Designing a nanobody against a bacterial DUF4177 domain-containing protein

Target: MSAEETEYRVVETSSVTEEELTRLLNEYAGRGGWTFDGFHFAMREGSHRPSMAFALFHRKLKSEEGGEMC

Starting nanobody, numbered sequentially along the chain: QVQLQESGGGLVQAGGSLRLSCAASGSVSRFIVAGWYRQAPGKQREFVAISVGGVRNYAGSVKGRFTISRDNAKNTVYLQMNSLEPEDTAVYYCNVLTREGQYWGQGTQVTVSA

Structure prediction before any mutation:
Amino acid sequence: MSAEETEYRVVETSSVTEEELTRLLNEYAGRGGWTFDGFHFAMREGSHRPSMAFALFHRKLKSEEGGEMC
Amino acid sequence: QVQLQESGGGLVQAGGSLRLSCAASGSVSRFIVAGWYRQAPGKQREFVAISVGGVRNYAGSVKGRFTISRDNAKNTVYLQMNSLEPEDTAVYYCNVLTREGQYWGQGTQVTVSA
Repeated sequence: MSAEETEYRVVETSSVTEEELTRLLNEYAGRGGWTFDGFHFAMREGSHRPSMAFALFHRKLKSEEGGEMC
Repeated sequence: QVQLQESGGGLVQAGGSLRLSCAASGSVSRFIVAGWYRQAPGKQREFVAISVGGVRNYAGSVKGRFTISRDNAKNTVYLQMNSLEPEDTAVYYCNVLTREGQYWGQGTQVTVSA
């Protein structure tokens, strides 16, 4: 049996807009086994509006060594 | 000042349904991103559902059972939770992004009994 391993991905953008965030989800979520884990928004000091967004993803990797030949 | 008010949580038996609501008070632009996260005791907060543009996405554990929706005219986001399981027990938080900034709700408790 293969050990389960988790891979993480963070995709960043400096264009915090509806269009760009939608594009990121469509481009990455569900593809290659990636599961979306939410957005994180960062703001510059003194600003209430985000200057960066980070899309967080993970996936389970299945290591396969091939079966035993019986 | 924008405040998010969550409602609709409570105690429900396994197999039951709840509908959470999260309404913004004050003067805010439409929601750019609206989503739900949850935190069970002793665990880290985890993603549940998100709506941005015409796209909706769900955590694998809730896909097919939960539905996010929103009413932009009322600045409200909803989470319809069907076929609830004890493992769904958590405090549920709404999170929105508007032109004015990011906001979190105070959380509403959902408890699913066996």

All structures and outcomes here come from computation, and none has been measured in an experiment.

What happens when the nanobody's CDR2 takes V52L/G53Y? Prediction: the variant is expected to be a weaker binder than the start. Val52 rests against the target's Leu25, and leucine reaches further, to Leu21, Thr22 and Phe39. Tyr53 lies against the target's Glu18 and Thr22, but the backbone hydrogen bond from Gly53 to Glu18 is gone. Wider contact need not mean a better fit, though neither edit can be blamed individually.

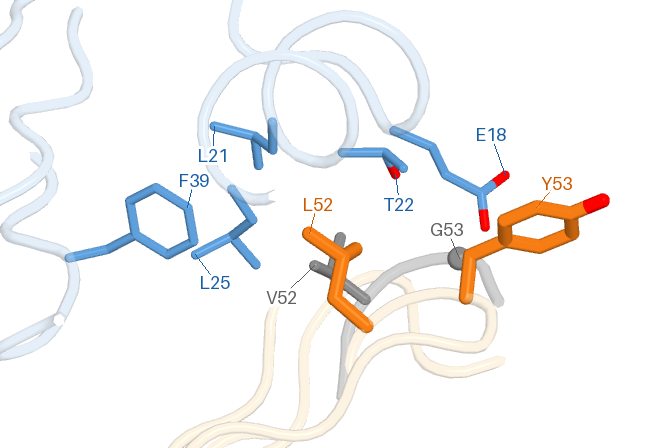
V52L/G53Y beside the target's Glu18, Leu21, Thr22, Leu25 and Phe39, with old side chains gray, new ones orange and target residues blue. Each close-up shows one of several predicted models, with close polar atoms joined by dashes; the description keeps to bonds found in a majority of the models.

How does V52E/E100D, in CDR2 and CDR3, compare with the start? Prediction: it is expected to hurt badly. The complex can no longer be modelled with confidence. The binder's Glu100 only grazes the target's His48 and Arg49, so the likelier cause is Glu52, which would put a charge against the target's hydrophobic Leu25.

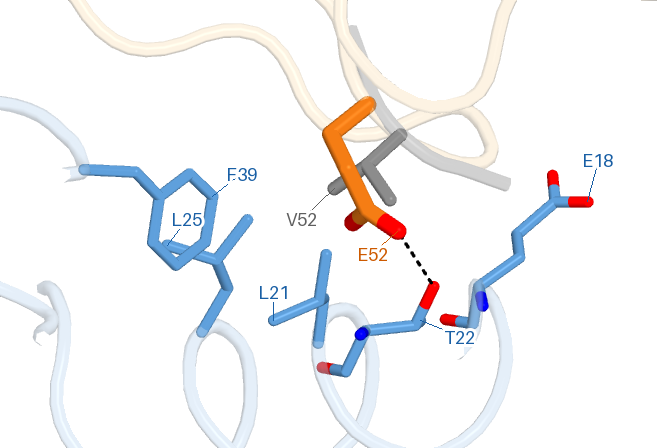
V52E with the target's Glu18, Leu21, Thr22, Leu25 and Phe39.

What does the charge reversal R99E do in CDR3? Prediction: binding is expected to stay about the same. Glutamate might attract the target's Arg49, but it only brushes that residue, as the original arginine does. Charge probably counts for little at such a loose contact, and the starting design stays.

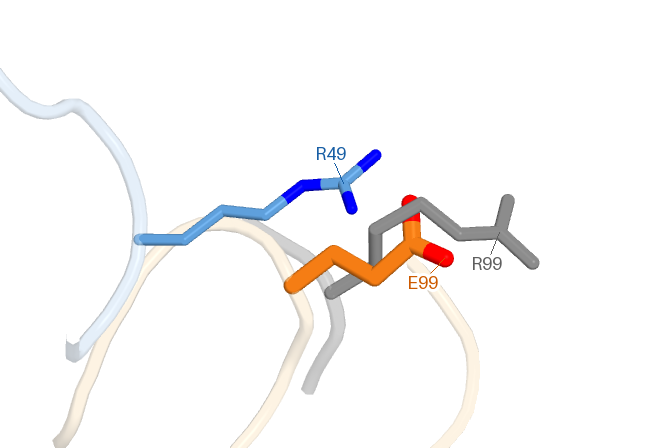
R99E near the target's Arg49.

What about G53L alone, in CDR2? Prediction: this variant is predicted to bind more weakly. The binder's Gly53 makes a backbone hydrogen bond to the target's Glu18, whereas with leucine the docking becomes uncertain. A branched, greasy side chain may sit poorly beside that acidic residue.

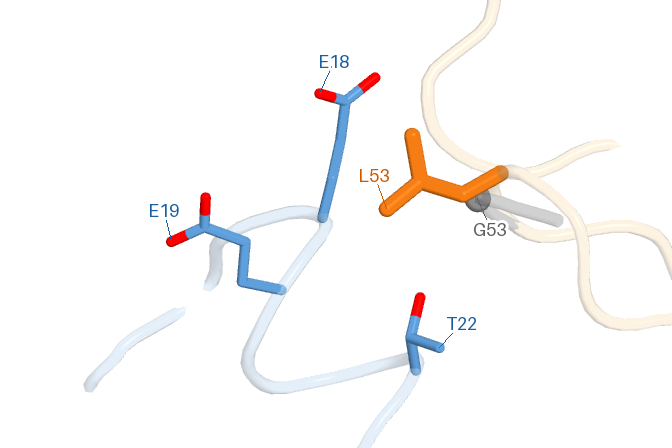
G53L with the target's Glu18, Glu19 and Thr22.

How does the nanobody respond to V52R/L97F, in CDR2 and CDR3? Prediction: a much weaker binder is expected. No reliable arrangement emerges to replace the contacts of Val52 with the target's Leu25 and of Leu97 with its Phe41 and Pro50. Arginine brings charge to one nonpolar spot and phenylalanine brings bulk to the other, and either could be responsible.

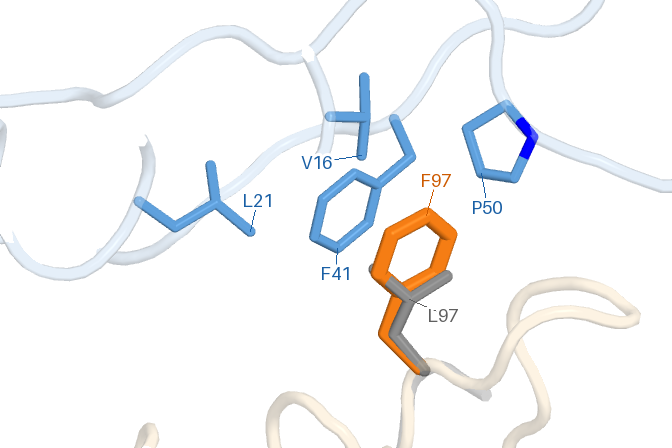
L97F, laid onto the earlier design's pose, with the target's Val16, Leu21, Phe41 and Pro50.

And L97R, with the rest of the starting design untouched? Prediction: the edit is expected to hurt severely. Again the nanobody has no dependable placement. Leucine suits the ring faces of the target's Phe41 and Pro50, while arginine would probably give up water there without finding a partner for its charge.

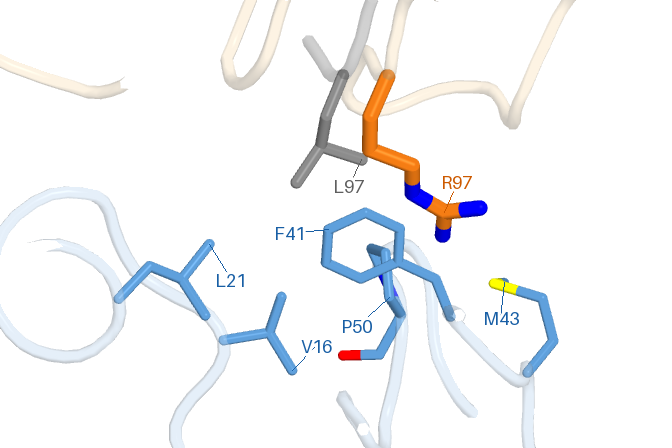
L97R among the target's Val16, Leu21, Phe41, Met43 and Pro50.

What follows from G53R/G101S, in CDR2 and CDR3? Prediction: little change in binding is expected. Arg53 lies against the target's Glu18 but gives up glycine's backbone hydrogen bond. Ser101 turns a faint touch on the target's His48 into closer contact and a hydrogen bond to its backbone. Gain and loss may cancel, and neither edit is kept.

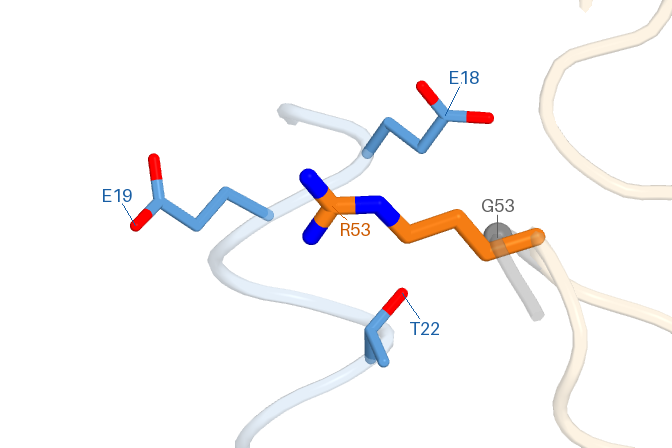
G53R with the target's Glu18, Glu19 and Thr22.

What is the effect of I32R in CDR1? Prediction: the variant is predicted to bind more tightly. Ile32 presses against the target's Glu18, whereas arginine only skims Glu18 and Val16, and the binder's Val52 now reaches Glu18. These contacts hardly explain the gain, although a polar residue may be a better neighbor for the acid. This becomes the best design so far.

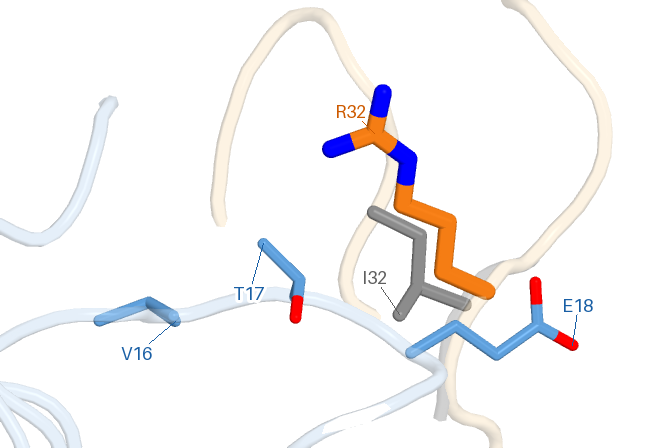
I32R near the target's Val16, Thr17 and Glu18.

Starting from that design, what does R32Q/Y103W do in CDR1 and CDR3? Prediction: it is expected to help. Gln32 settles against the target's Glu18 more closely than arginine does, and Trp103 leans on the target's His48, which tyrosine scarcely reaches. A neutral amide and a broader ring plausibly fit these sites better, but their shares cannot be separated. Both edits are carried forward.

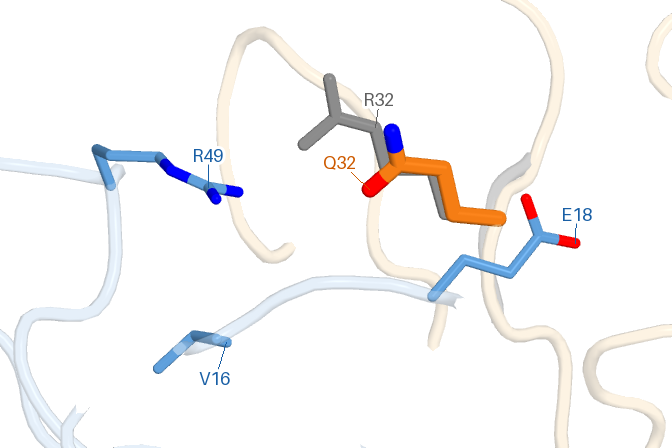
R32Q with the target's Val16, Glu18 and Arg49.

What happens with V33F in CDR1? Prediction: it is expected to be a weaker binder than the best design so far. Valine touches the target's Phe39, while phenylalanine meets Leu21 and Phe41 instead. Meanwhile the binder's Leu97 loses the target's Phe41, and Val52 loses Thr22. The ring may displace its neighbors despite suiting the hydrophobic surface chemically.

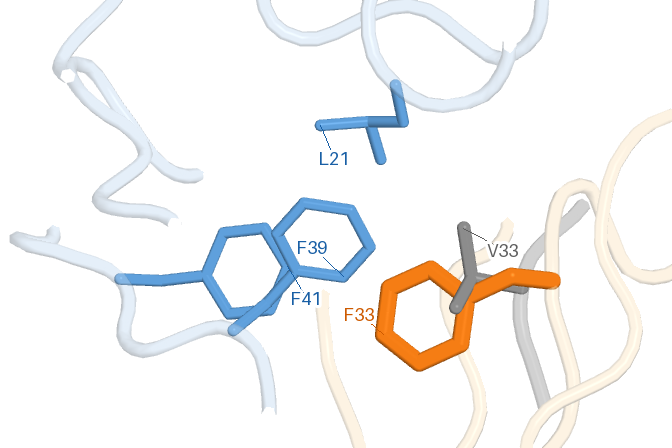
V33F among the target's Leu21, Phe39 and Phe41.

How does I50W/V52H fare in CDR2? Prediction: it is predicted to bind far more weakly. Before the edits, Ile50 sits on the target's Phe36 and Phe39, and Val52 against its Thr22. Afterwards the binding position is too uncertain to read. Two rings replacing compact side chains could overcrowd this area.

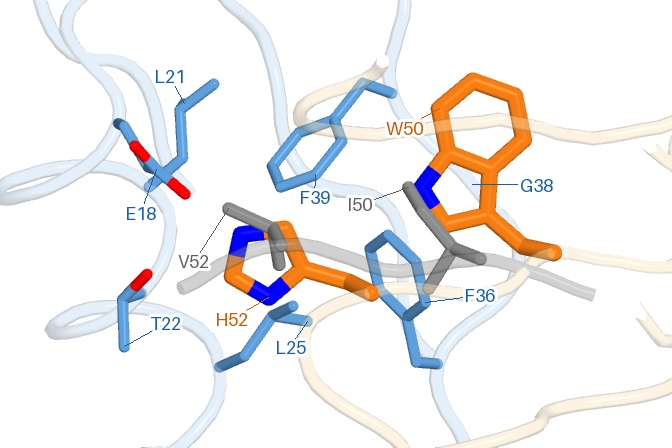
I50W/V52H with target residues including Leu21, Thr22, Leu25, Phe36 and Phe39.

Back in CDR1, what does V33T do? Prediction: no appreciable difference is expected. Threonine has roughly valine's shape, with a hydroxyl in place of a methyl. It loses the target's Phe39 and only grazes Leu21, suggesting that valine's contact contributes little. Val33 stays.

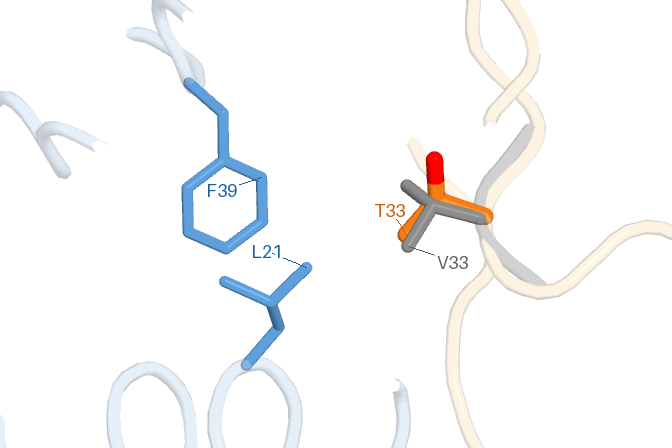
V33T with the target's Leu21 and Phe39.

What comes of V33A/N57Q, in CDR1 and CDR2? Prediction: this variant is expected to be a stronger binder. Ala33 gives up the target's Phe39 for a faint touch on Leu21. Gln57, one carbon longer than asparagine, keeps the target's Phe36 and extends to Leu25 and Ala29. That reach may explain the gain, though neither edit is tested alone. The improvement comes despite the binder's Val52 losing Thr22, Leu97 losing Phe41, and Gly53 losing its hydrogen bond to Glu18. This is now the best design so far.

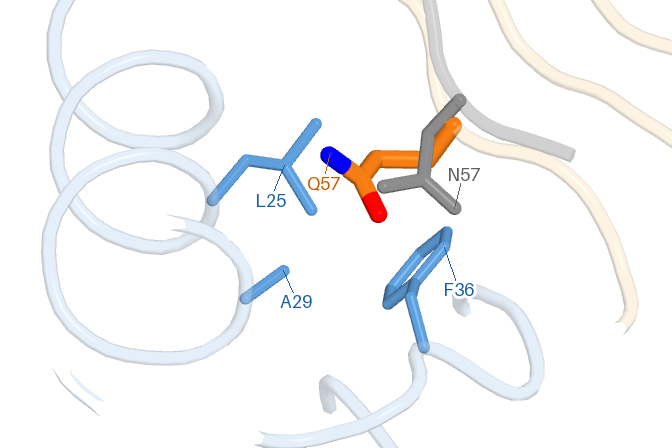
N57Q with the target's Leu25, Ala29 and Phe36.

What if CDR1 then takes R30N/Q32K? Prediction: binding is expected to be essentially unchanged. Asn30 forfeits arginine's salt bridge to the target's Glu18. Lys32 lies against Glu18 as glutamine does, and the binder's Gly53 regains its hydrogen bond there. Lysine may supply the missing positive charge, but the edits are not adopted.

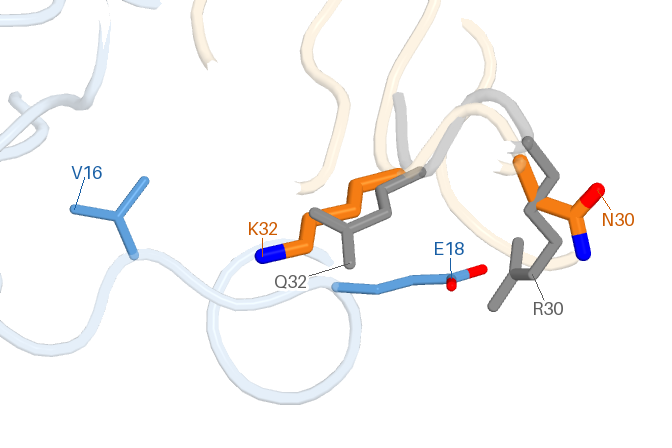
R30N/Q32K near the target's Val16 and Glu18.

What does V52H do by itself in CDR2? Prediction: it is expected to hurt greatly. In the best design so far, Val52 nestles against the target's Glu18 and Leu25, and histidine leaves no trustworthy model of the complex. Together with the glutamate and arginine variants, this suggests a site that rejects larger polar side chains.

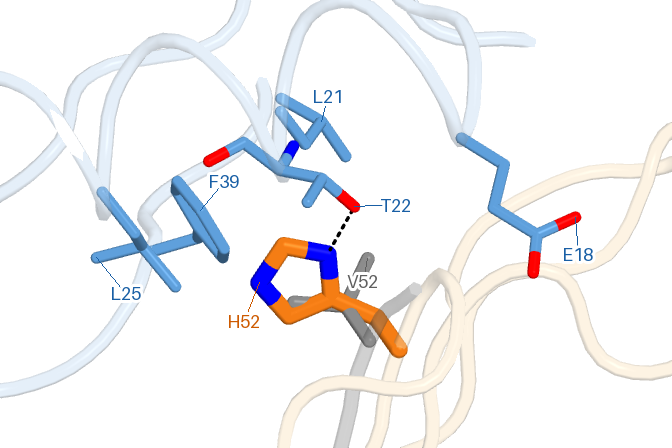
V52H with the target's Glu18, Leu21, Thr22, Leu25 and Phe39.

How does CDR3 take to G101M/Q102W? Prediction: the variant is predicted to bind more weakly. Met101 meets the target's His48 more fully than glycine does. Trp102 keeps glutamine's contacts with the target's Phe41, Met43 and Pro50, and its backbone hydrogen bond to His48. However, the binder's Trp103 loses His48 and Leu97 loses Val16, so the added bulk may merely displace useful contacts.

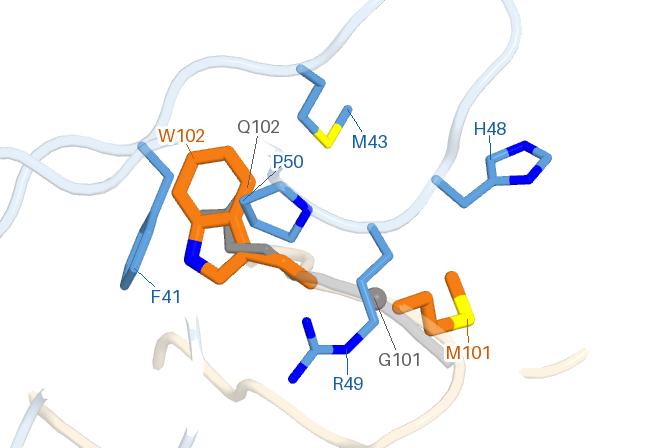
G101M/Q102W with the target's Phe41, Met43, His48, Arg49 and Pro50.

What results from Q32K/I50W, in CDR1 and CDR2? Prediction: a weaker binder is expected. Lys32 has a looser hold than glutamine on the target's Glu18. Trp50 adds the target's Phe41 to Phe36 and Phe39, but the binder's Val52 and Gln57 both leave Leu25. The large ring may push CDR2 off that helix residue, though the lysine could also contribute.

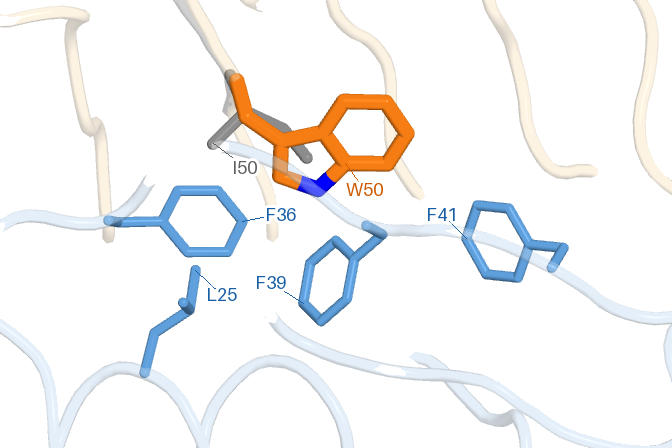
I50W with the target's Leu25, Phe36, Phe39 and Phe41.

What about V55K/G101S, in CDR2 and CDR3? Prediction: the pair is expected to hurt. Lys55 retains valine's contact with the target's Leu25 and adds a hydrogen bond to Asn26, while Ser101 again bonds to the backbone of His48. The binder's Leu97 regains Phe41, but Gln102 loses Pro50 and Trp103 loses His48. The new hydrogen bonds may not repay that lost packing.

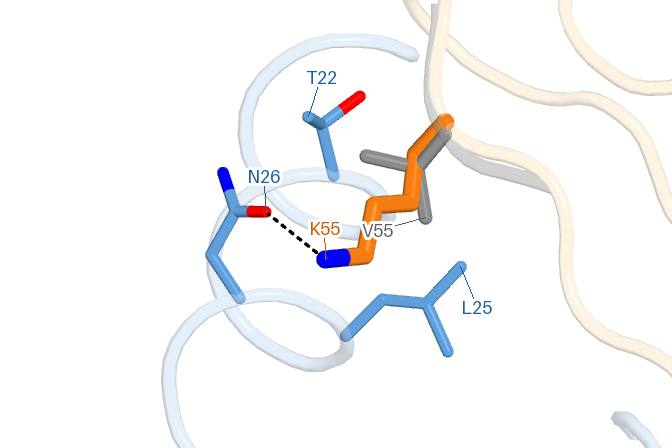
V55K with the target's Thr22, Leu25 and Asn26.

The best design overall carries I32Q/V33A/N57Q/Y103W. It is predicted to bind much more tightly than the start, with a confidently modelled interface.

Final nanobody: QVQLQESGGGLVQAGGSLRLSCAASGSVSRFQAAGWYRQAPGKQREFVAISVGGVRQYAGSVKGRFTISRDNAKNTVYLQMNSLEPEDTAVYYCNVLTREGQWWGQGTQVTVSA

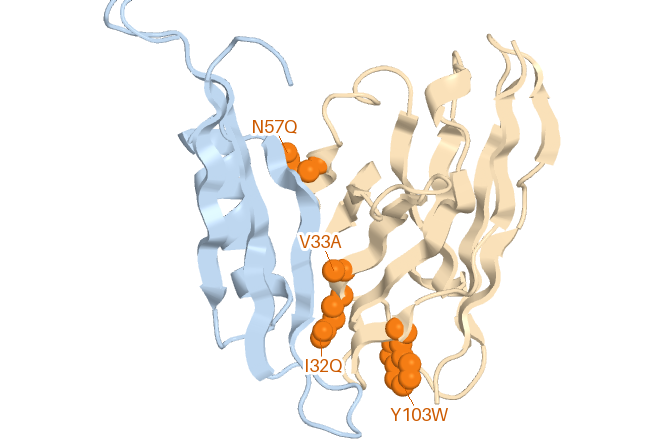
The final complex, with the target pale blue, the binder pale orange and the side chains that differ from the start as orange spheres.

The predictions favor a nanobody that covers the target's hydrophobic helix and strand surface with modestly sized side chains: Ile50 on Phe36 and Phe39, Val52 and Val55 on Leu25, and Gln57 spanning Leu25, Ala29 and Phe36. The binder's framework residues Tyr37 and Phe47, never varied here, lie along the target strand from Phe36 to Phe39, with Tyr37 hydrogen bonding to its backbone.

Near the target's Glu18, they favor polar CDR1 residues, here the salt-bridging Arg30 and Gln32, with a small side chain at position 33. In CDR3, they favor nonpolar Leu97 against the target's Val16 and Pro50, Gln102 across Phe41, Met43 and Pro50, and the broad ring of Trp103 on His48. Backbone hydrogen bonds tie the binder's Arg99 and Gln102 to the target's Arg49 and His48.

They argue most strongly against larger polar or charged residues at binder position 52 and arginine at 97. Phenylalanine at 33 and leucine at 53 are also disfavored, as are the tested combinations with tyrosine at 53 or tryptophan at 50 or 102. An added contact appears worthwhile only if the surrounding fit holds up.